# Nanobody recognition of a putative quinol monooxygenase

The target was a putative quinol monooxygenase from Phyllobacteriaceae, possibly one domain of a larger protein. Its site was largely helical, mixing hydrophobic and charged side chains. Structures and effects on binding were all computed, not measured.

Target sequence: MTSTVGWFIQAEIRSGKLDALKDLISEMCARSRDNEPGTIAYEWLISADGTTGHLHERYADSDAALTHLASFGENFAERFMPLVGALNMSVYGSPSEALSRELADMEPVYFEKVDGFAR

Starting nanobody: QVQLVESGGGSAQPGGSLRLSCAVSGSTFRIIAVGWFRQAPGKQRELVARISVRILYLNYADSVKGRFTISRDNGWNTVYLQSNSLKPEDSAVYYCNVLENRGSDSEGVDYWGQGTQVTVSS

The predicted pose of the binder on its target:
């Protein structure tokens, strides 16, 4: 059984911040792509009206997810959080206790994996 | 080992302000979250405000939203609670709290300060 974990985040984009968010998204994607082999998927999508962002993430395991969160905190969190409003999170798989503690204040809804694949 | 020392408590009039500070020493890379709790006489200790270190997510109790602001310095050596528009119901001992992952990845540990009294006259 794989120990992969992932999550979906829906983010409200603050008025006037869309272009800044798109620029930051480009930096975040590049850093994870270039430095995080355990980050299997990292996809940002923006609604047609530019008010809502969707972020889909998948990690090889909870340690890979924790590595990503540490990098996000160090490099991006202070620039990211002023660009967004409400955040809603759904967590997939079987996160470790350490990962769950890191995410707890966001009050995620947890979903257990039943079946699936990705290439 | 994390050590916490609160300051800034005292008396205030309704509608007034106080700024609480918590000196955090002995910090490691394993701190998950820092925050403030409070306990009034005869009541359970309750969350006031908390910030996650990795995500910078802010969590406030409903009773203080819009009135209180948690913040910190760049090094996480000091955590602040700016308490505005104070009400008699805010009277309590306020405690600084740090949640840390310690040793093994599955072990979380809470550290608490000694507390600082906030009294809002009725």

Numbering ran sequentially along each chain, without an antibody scheme. Each mutant was built on and compared with the baseline, the best design up to that point, and all mutations were in the nanobody.

## Packing contacts of CDR1 and CDR2

I32F/Y57I underperformed badly in silico, and no reliable complex was predicted. In the baseline, Ile32 of CDR1 had rested against target Arg101 and Glu102, and Tyr57 of CDR2 against target Leu87, Asp105 and Met106. A ring may have crowded the first site, or branched isoleucine may have fitted the second poorly.

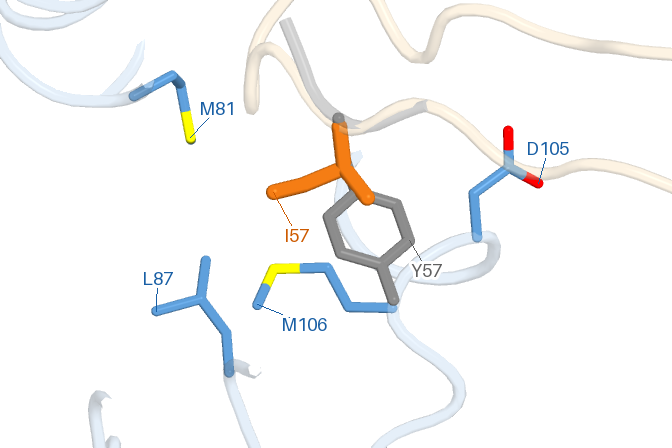
Y57I on the baseline pose near target Asp105 and Met106, with the old side chain gray, the new one orange and target residues blue. Each close-up shows one of several predicted models, with close polar atoms joined by dashes; the description keeps to bonds found in a majority of the models.

I55F/E107P was a much poorer predicted binder, with no dependable pose. Ile55 of CDR2 had nestled against target Met81 and Met106, while Glu107 of CDR3 only grazed target Arg101. Phenylalanine kept the hydrophobic character but may have been too bulky, although its effect was not separated from the proline's.

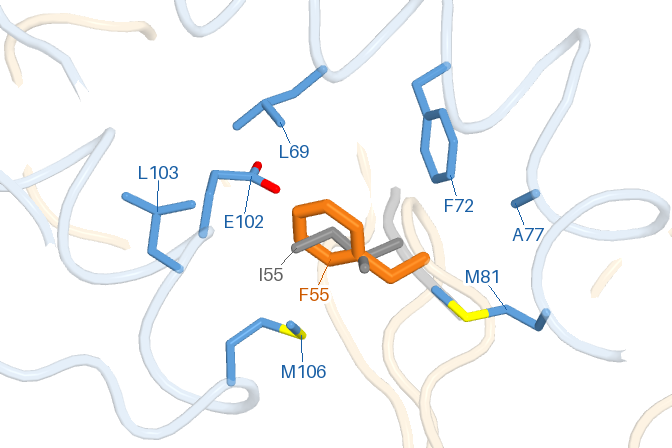
I55F among target Phe72, Met81 and Met106.

I32A/R50S/L56F/G108A also fell far below the baseline in silico, its placement uncertain. It shortened Ile32, removed the salt bridge from Arg50 to target Asp105, and enlarged Leu56, which had lain against target Ala77 and Glu78. Gly108 had only skimmed target Arg101. Lost charge pairing and disturbed packing were both plausible causes.

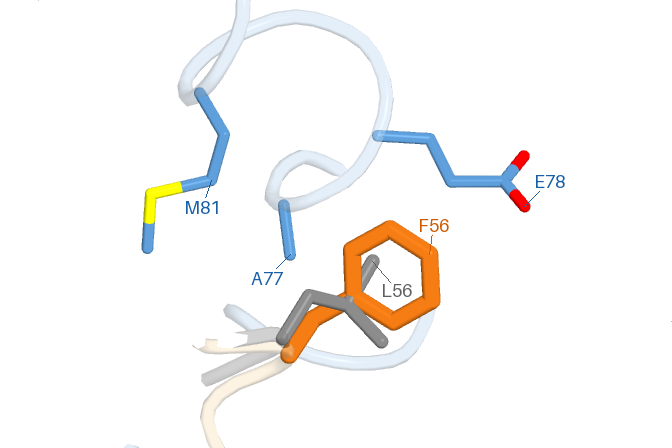
L56F beside target Ala77, Glu78 and Met81.

## Around target Arg101 and Asp105

N59G/G108S was a far poorer predicted binder and could not be placed with confidence. The nanobody's Asn59 and Gly108 had made only glancing contact with target Asp105 and Arg101, respectively, which did not explain so large a loss. Adding or removing glycine may have altered the loops' preferred shapes.

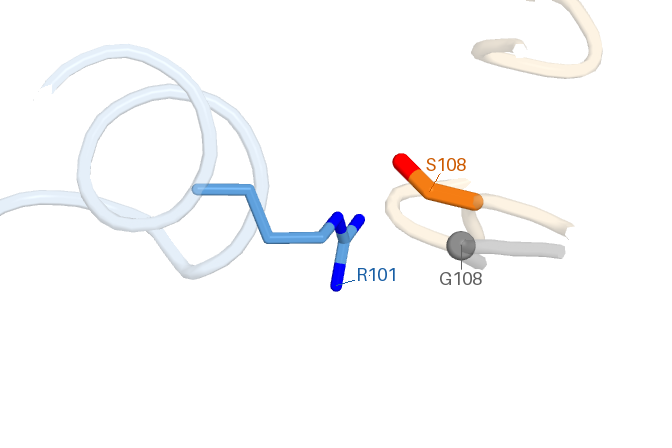
G108S on the baseline pose near target Arg101.

I32V/A33P/L56V/G108D underperformed by a wide margin in silico, leaving the new contacts unresolved. The valines trimmed side chains that had packed against the target, while Ala33 and Gly108 had been peripheral. Proline removes a backbone hydrogen-bond donor and could have distorted CDR1, but no single mutation could be blamed.

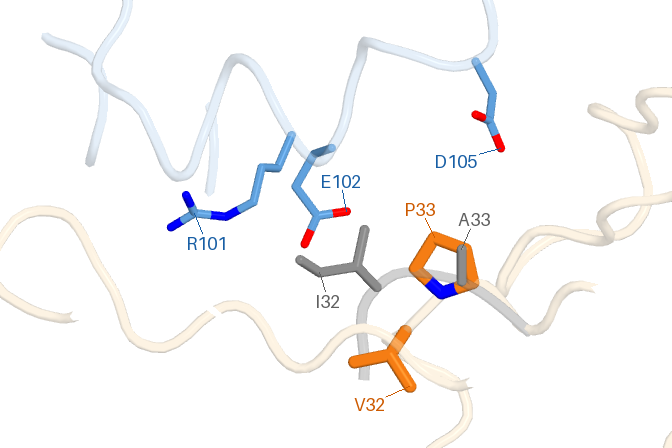
I32V/A33P on the baseline pose beside target Arg101, Glu102 and Asp105.

R50Y/I55A/N101Y/D105L was a much poorer predicted binder, without a credible docking arrangement. The nanobody's own Asp105 had sat close to the like-charged target Asp63, and leucine removed that charge. Any relief was apparently outweighed, since the mutant also gave up the Arg50 salt bridge, most of the Ile55 side chain and the Asn101 amide that had hydrogen-bonded to target Arg101.

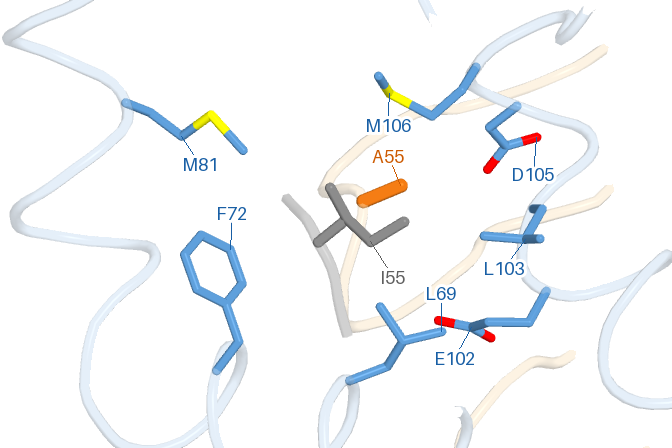
I55A near target Phe72, Met81 and Met106.

I32N/Y57N/S106R/G108W likewise underperformed severely in silico and yielded no trustworthy pose. Small polar amides replaced two packing side chains. The nanobody's Ser106 had hydrogen-bonded to target Arg101 through a backbone contact, so arginine there risked charge repulsion, while tryptophan added considerable bulk nearby.

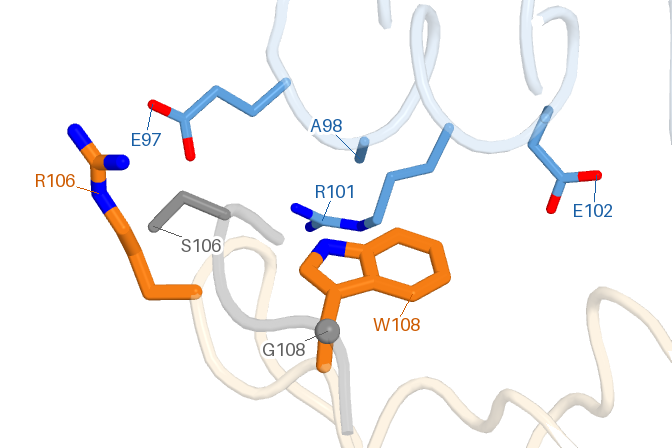
S106R/G108W on the baseline pose near target Glu97, Ala98, Arg101 and Glu102.

## The CDR2 tip

L56R/Y57L was a far poorer predicted binder, and its binding mode remained undefined. Arginine might have been expected to pair with target Glu78, but the nanobody's framework Arg72 already did so. Leu56 may have been more useful as a nonpolar cover for target Ala77, though replacing Tyr57 could also have caused the loss.

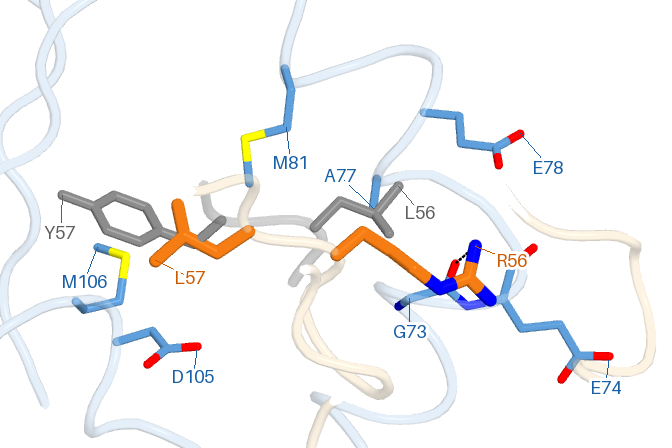
L56R/Y57L near target Ala77, Glu78, Asp105 and Met106.

I55L/Y57K outperformed the starting design in silico and became the baseline. Leu55 packed against target Phe72 and Met106, where isoleucine had met Met81 and Met106. Lys57 retained tyrosine's contacts with target Asp105 and Met106 but not Leu87. Around target Asp105, the nanobody's Ser52 gained a packing contact and Asn59 a hydrogen bond to the backbone. Lysine's long stem and positive tip plausibly suited this mixed nonpolar and acidic patch, although no salt bridge from it was seen and the two mutations shared the credit.

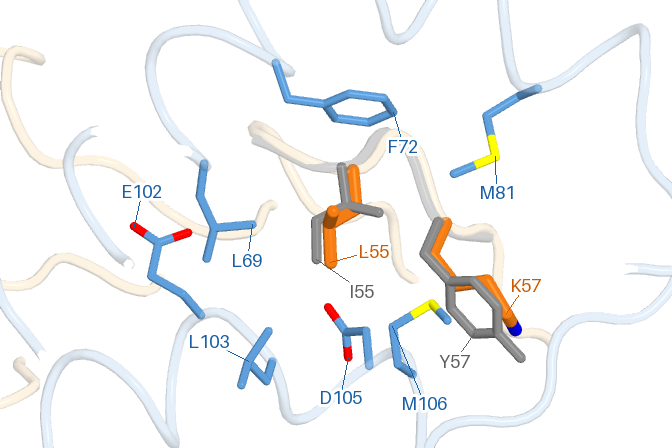
I55L/Y57K among target Phe72, Met81, Asp105 and Met106.

## CDR1 and CDR3 beside target Arg101

I31F/I32V/S106E/E107P was a better predicted binder than that baseline, and all four mutations were carried forward. Phe31 brushed target Glu102, whereas Ile31 had made no steady contact, and Val32 preserved the packing against target Arg101 and Glu102. Glu106 lost serine's contact with target Ala98 but kept the backbone hydrogen bond to Arg101. Pro107 lay lightly against target Glu97 and Arg101, and the nanobody's Leu99 now packed against that arginine.

Proline may have steadied CDR3, and glutamate may have complemented the arginine's charge, but neither was tested alone. I32V and E107P had both appeared in much poorer mutants, so their company evidently mattered.

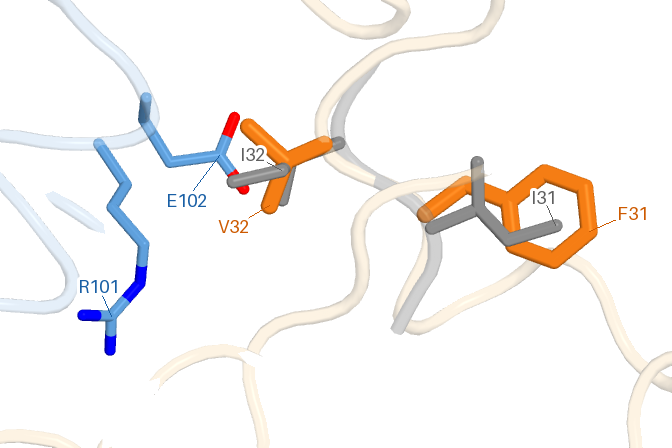
I31F/I32V beside target Arg101 and Glu102.

## CDR2 and its flanking contacts

R50Y/N59E underperformed the new baseline drastically in silico, with no reliable pose. Arg50 had formed a salt bridge with target Asp105, and Asn59 a hydrogen bond to the same residue. Removing the positive partner and placing a carboxylate beside that aspartate probably turned attraction into repulsion.

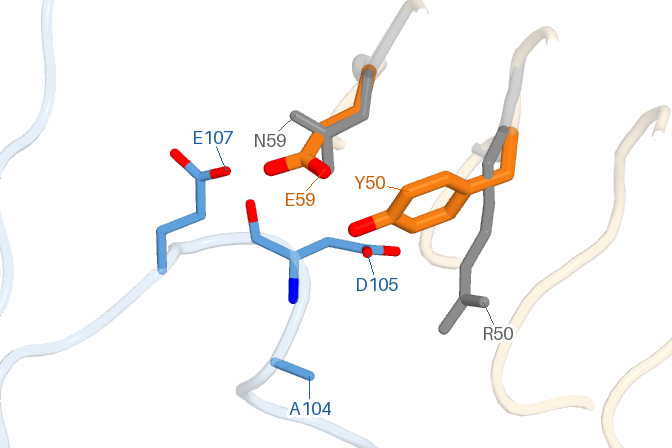
R50Y/N59E on the baseline pose near target Ala104, Asp105 and Glu107.

R54L/L55N was a much poorer predicted binder whose contacts could not be established. In this baseline, Arg54 had only skirted the target, including Leu69, Ala70 and Glu102, whereas Leu55 had packed against Phe72 and Met106. A polar amide in that hydrophobic patch was a likely liability, although the lost positive charge may have contributed.

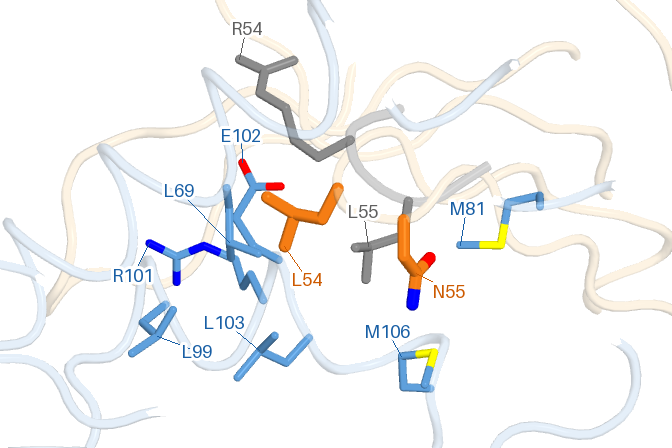
R54L/L55N on the baseline pose near target Leu69, Met81, Glu102 and Met106.

V32I/R50A/R54N/N101Q fell far short in silico and had no well-defined complex. Besides restoring Ile32, it removed two arginines, including the partner of target Asp105. The nanobody's Asn101 had packed against target Ala98 and hydrogen-bonded to its backbone, as well as to Arg101 and Glu102. Glutamine's extra methylene could have pushed the amide out of register.

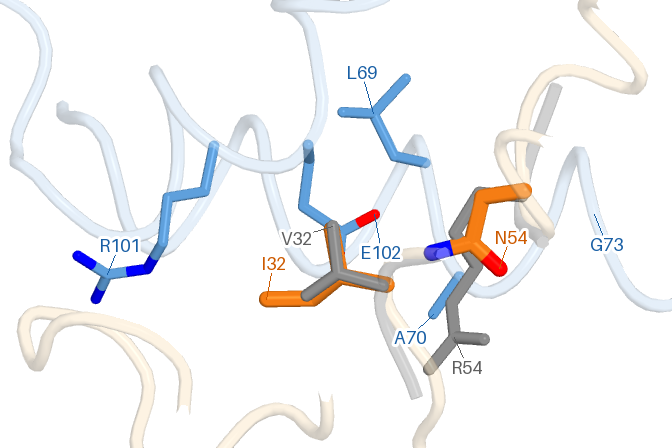
V32I/R54N on the baseline pose near target Leu69, Ala70, Arg101 and Glu102.

V32I/L55I/L56G/P107E was also a far poorer predicted binder, with an uncertain pose. Three mutations restored starting residues, at positions that had met target Arg101, Phe72 and Met106. The fourth deleted the Leu56 side chain from against target Ala77 and Glu78, which probably cost packing and loosened CDR2, though the reversions may have added to the loss.

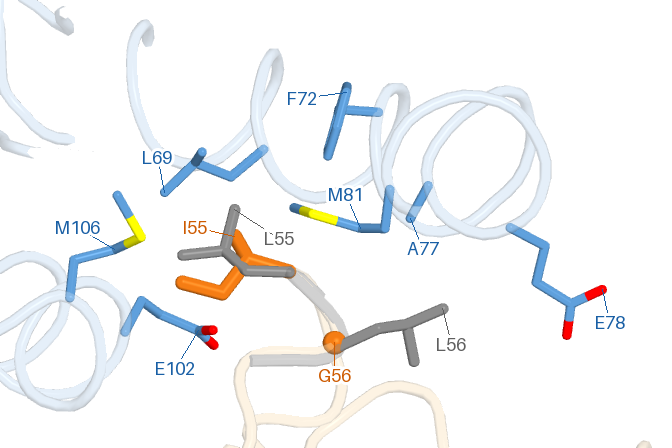
L55I/L56G on the baseline pose near target Phe72, Ala77, Glu78 and Met106.

I51R/D105F underperformed heavily in silico and could not be positioned reliably. Ile51 had scarcely reached target Asp105, and the nanobody's Asp105 had only grazed target Ser96 and Glu97, so lost contacts offered little explanation. Position 51 usually points into a nanobody's fold, where arginine could be disruptive, and phenylalanine may have disturbed the polar CDR3 turn.

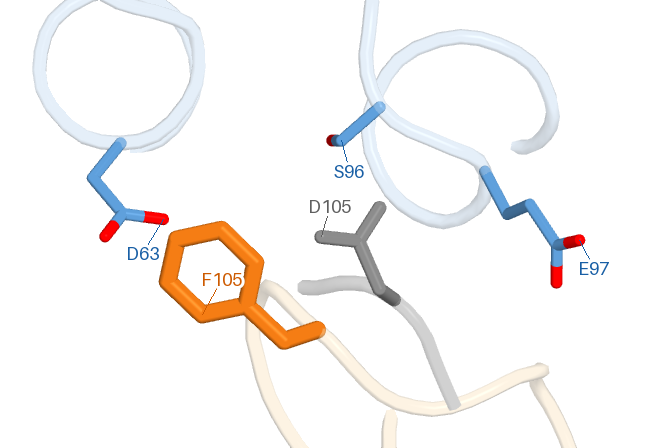
D105F on the baseline pose near target Asp63, Ser96 and Glu97.

## The interface as a whole

The best design was I31F/I32V/I55L/Y57K/S106E/E107P, a far better predicted binder than the starting nanobody, with a confidently modelled interface.

Final nanobody: QVQLVESGGGSAQPGGSLRLSCAVSGSTFRFVAVGWFRQAPGKQRELVARISVRLLKLNYADSVKGRFTISRDNGWNTVYLQSNSLKPEDSAVYYCNVLENRGSDEPGVDYWGQGTQVTVSS

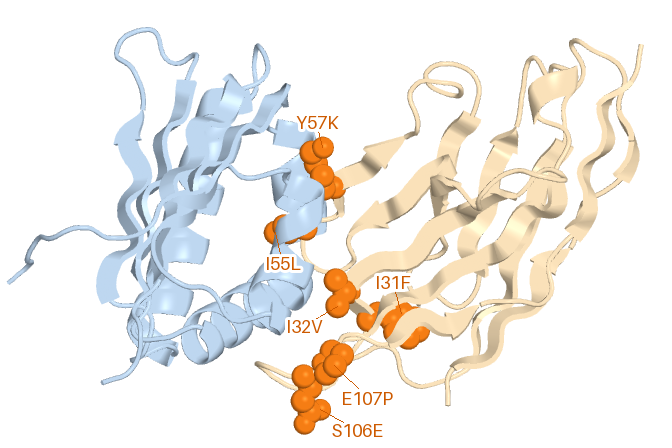
The final complex, with the target pale blue, the nanobody pale orange and side chains that differ from the start shown as orange spheres.

The predictions favored medium-sized aliphatic side chains at the CDR2 tip, with Leu55 against target Phe72 and Met106, and Leu56 against target Ala77 and Glu78. The target's acidic groups were best met by positive or hydrogen-bonding partners: Arg50, Lys57, Asn59 and Ser52 around Asp105, and framework Arg72 at Glu78.

Around target Arg101, the favored arrangement combined compact packing from Val32 and Leu99 with hydrogen bonds from Asn101 and, through a backbone contact, Glu106. The nanobody's small, polar Ser104 tied CDR3 to target Asp63 and Ser96 and to the backbone of Glu97 and Ala98.

Because mutations always came in groups, the cautions applied to combinations. The predictions disfavored those that removed Arg50, brought negative charge toward target Asp105, made position 55 small, polar or aromatic, or replaced Leu56, Asn101 or Gly108. Even positions with little direct contact could not be assumed free to change.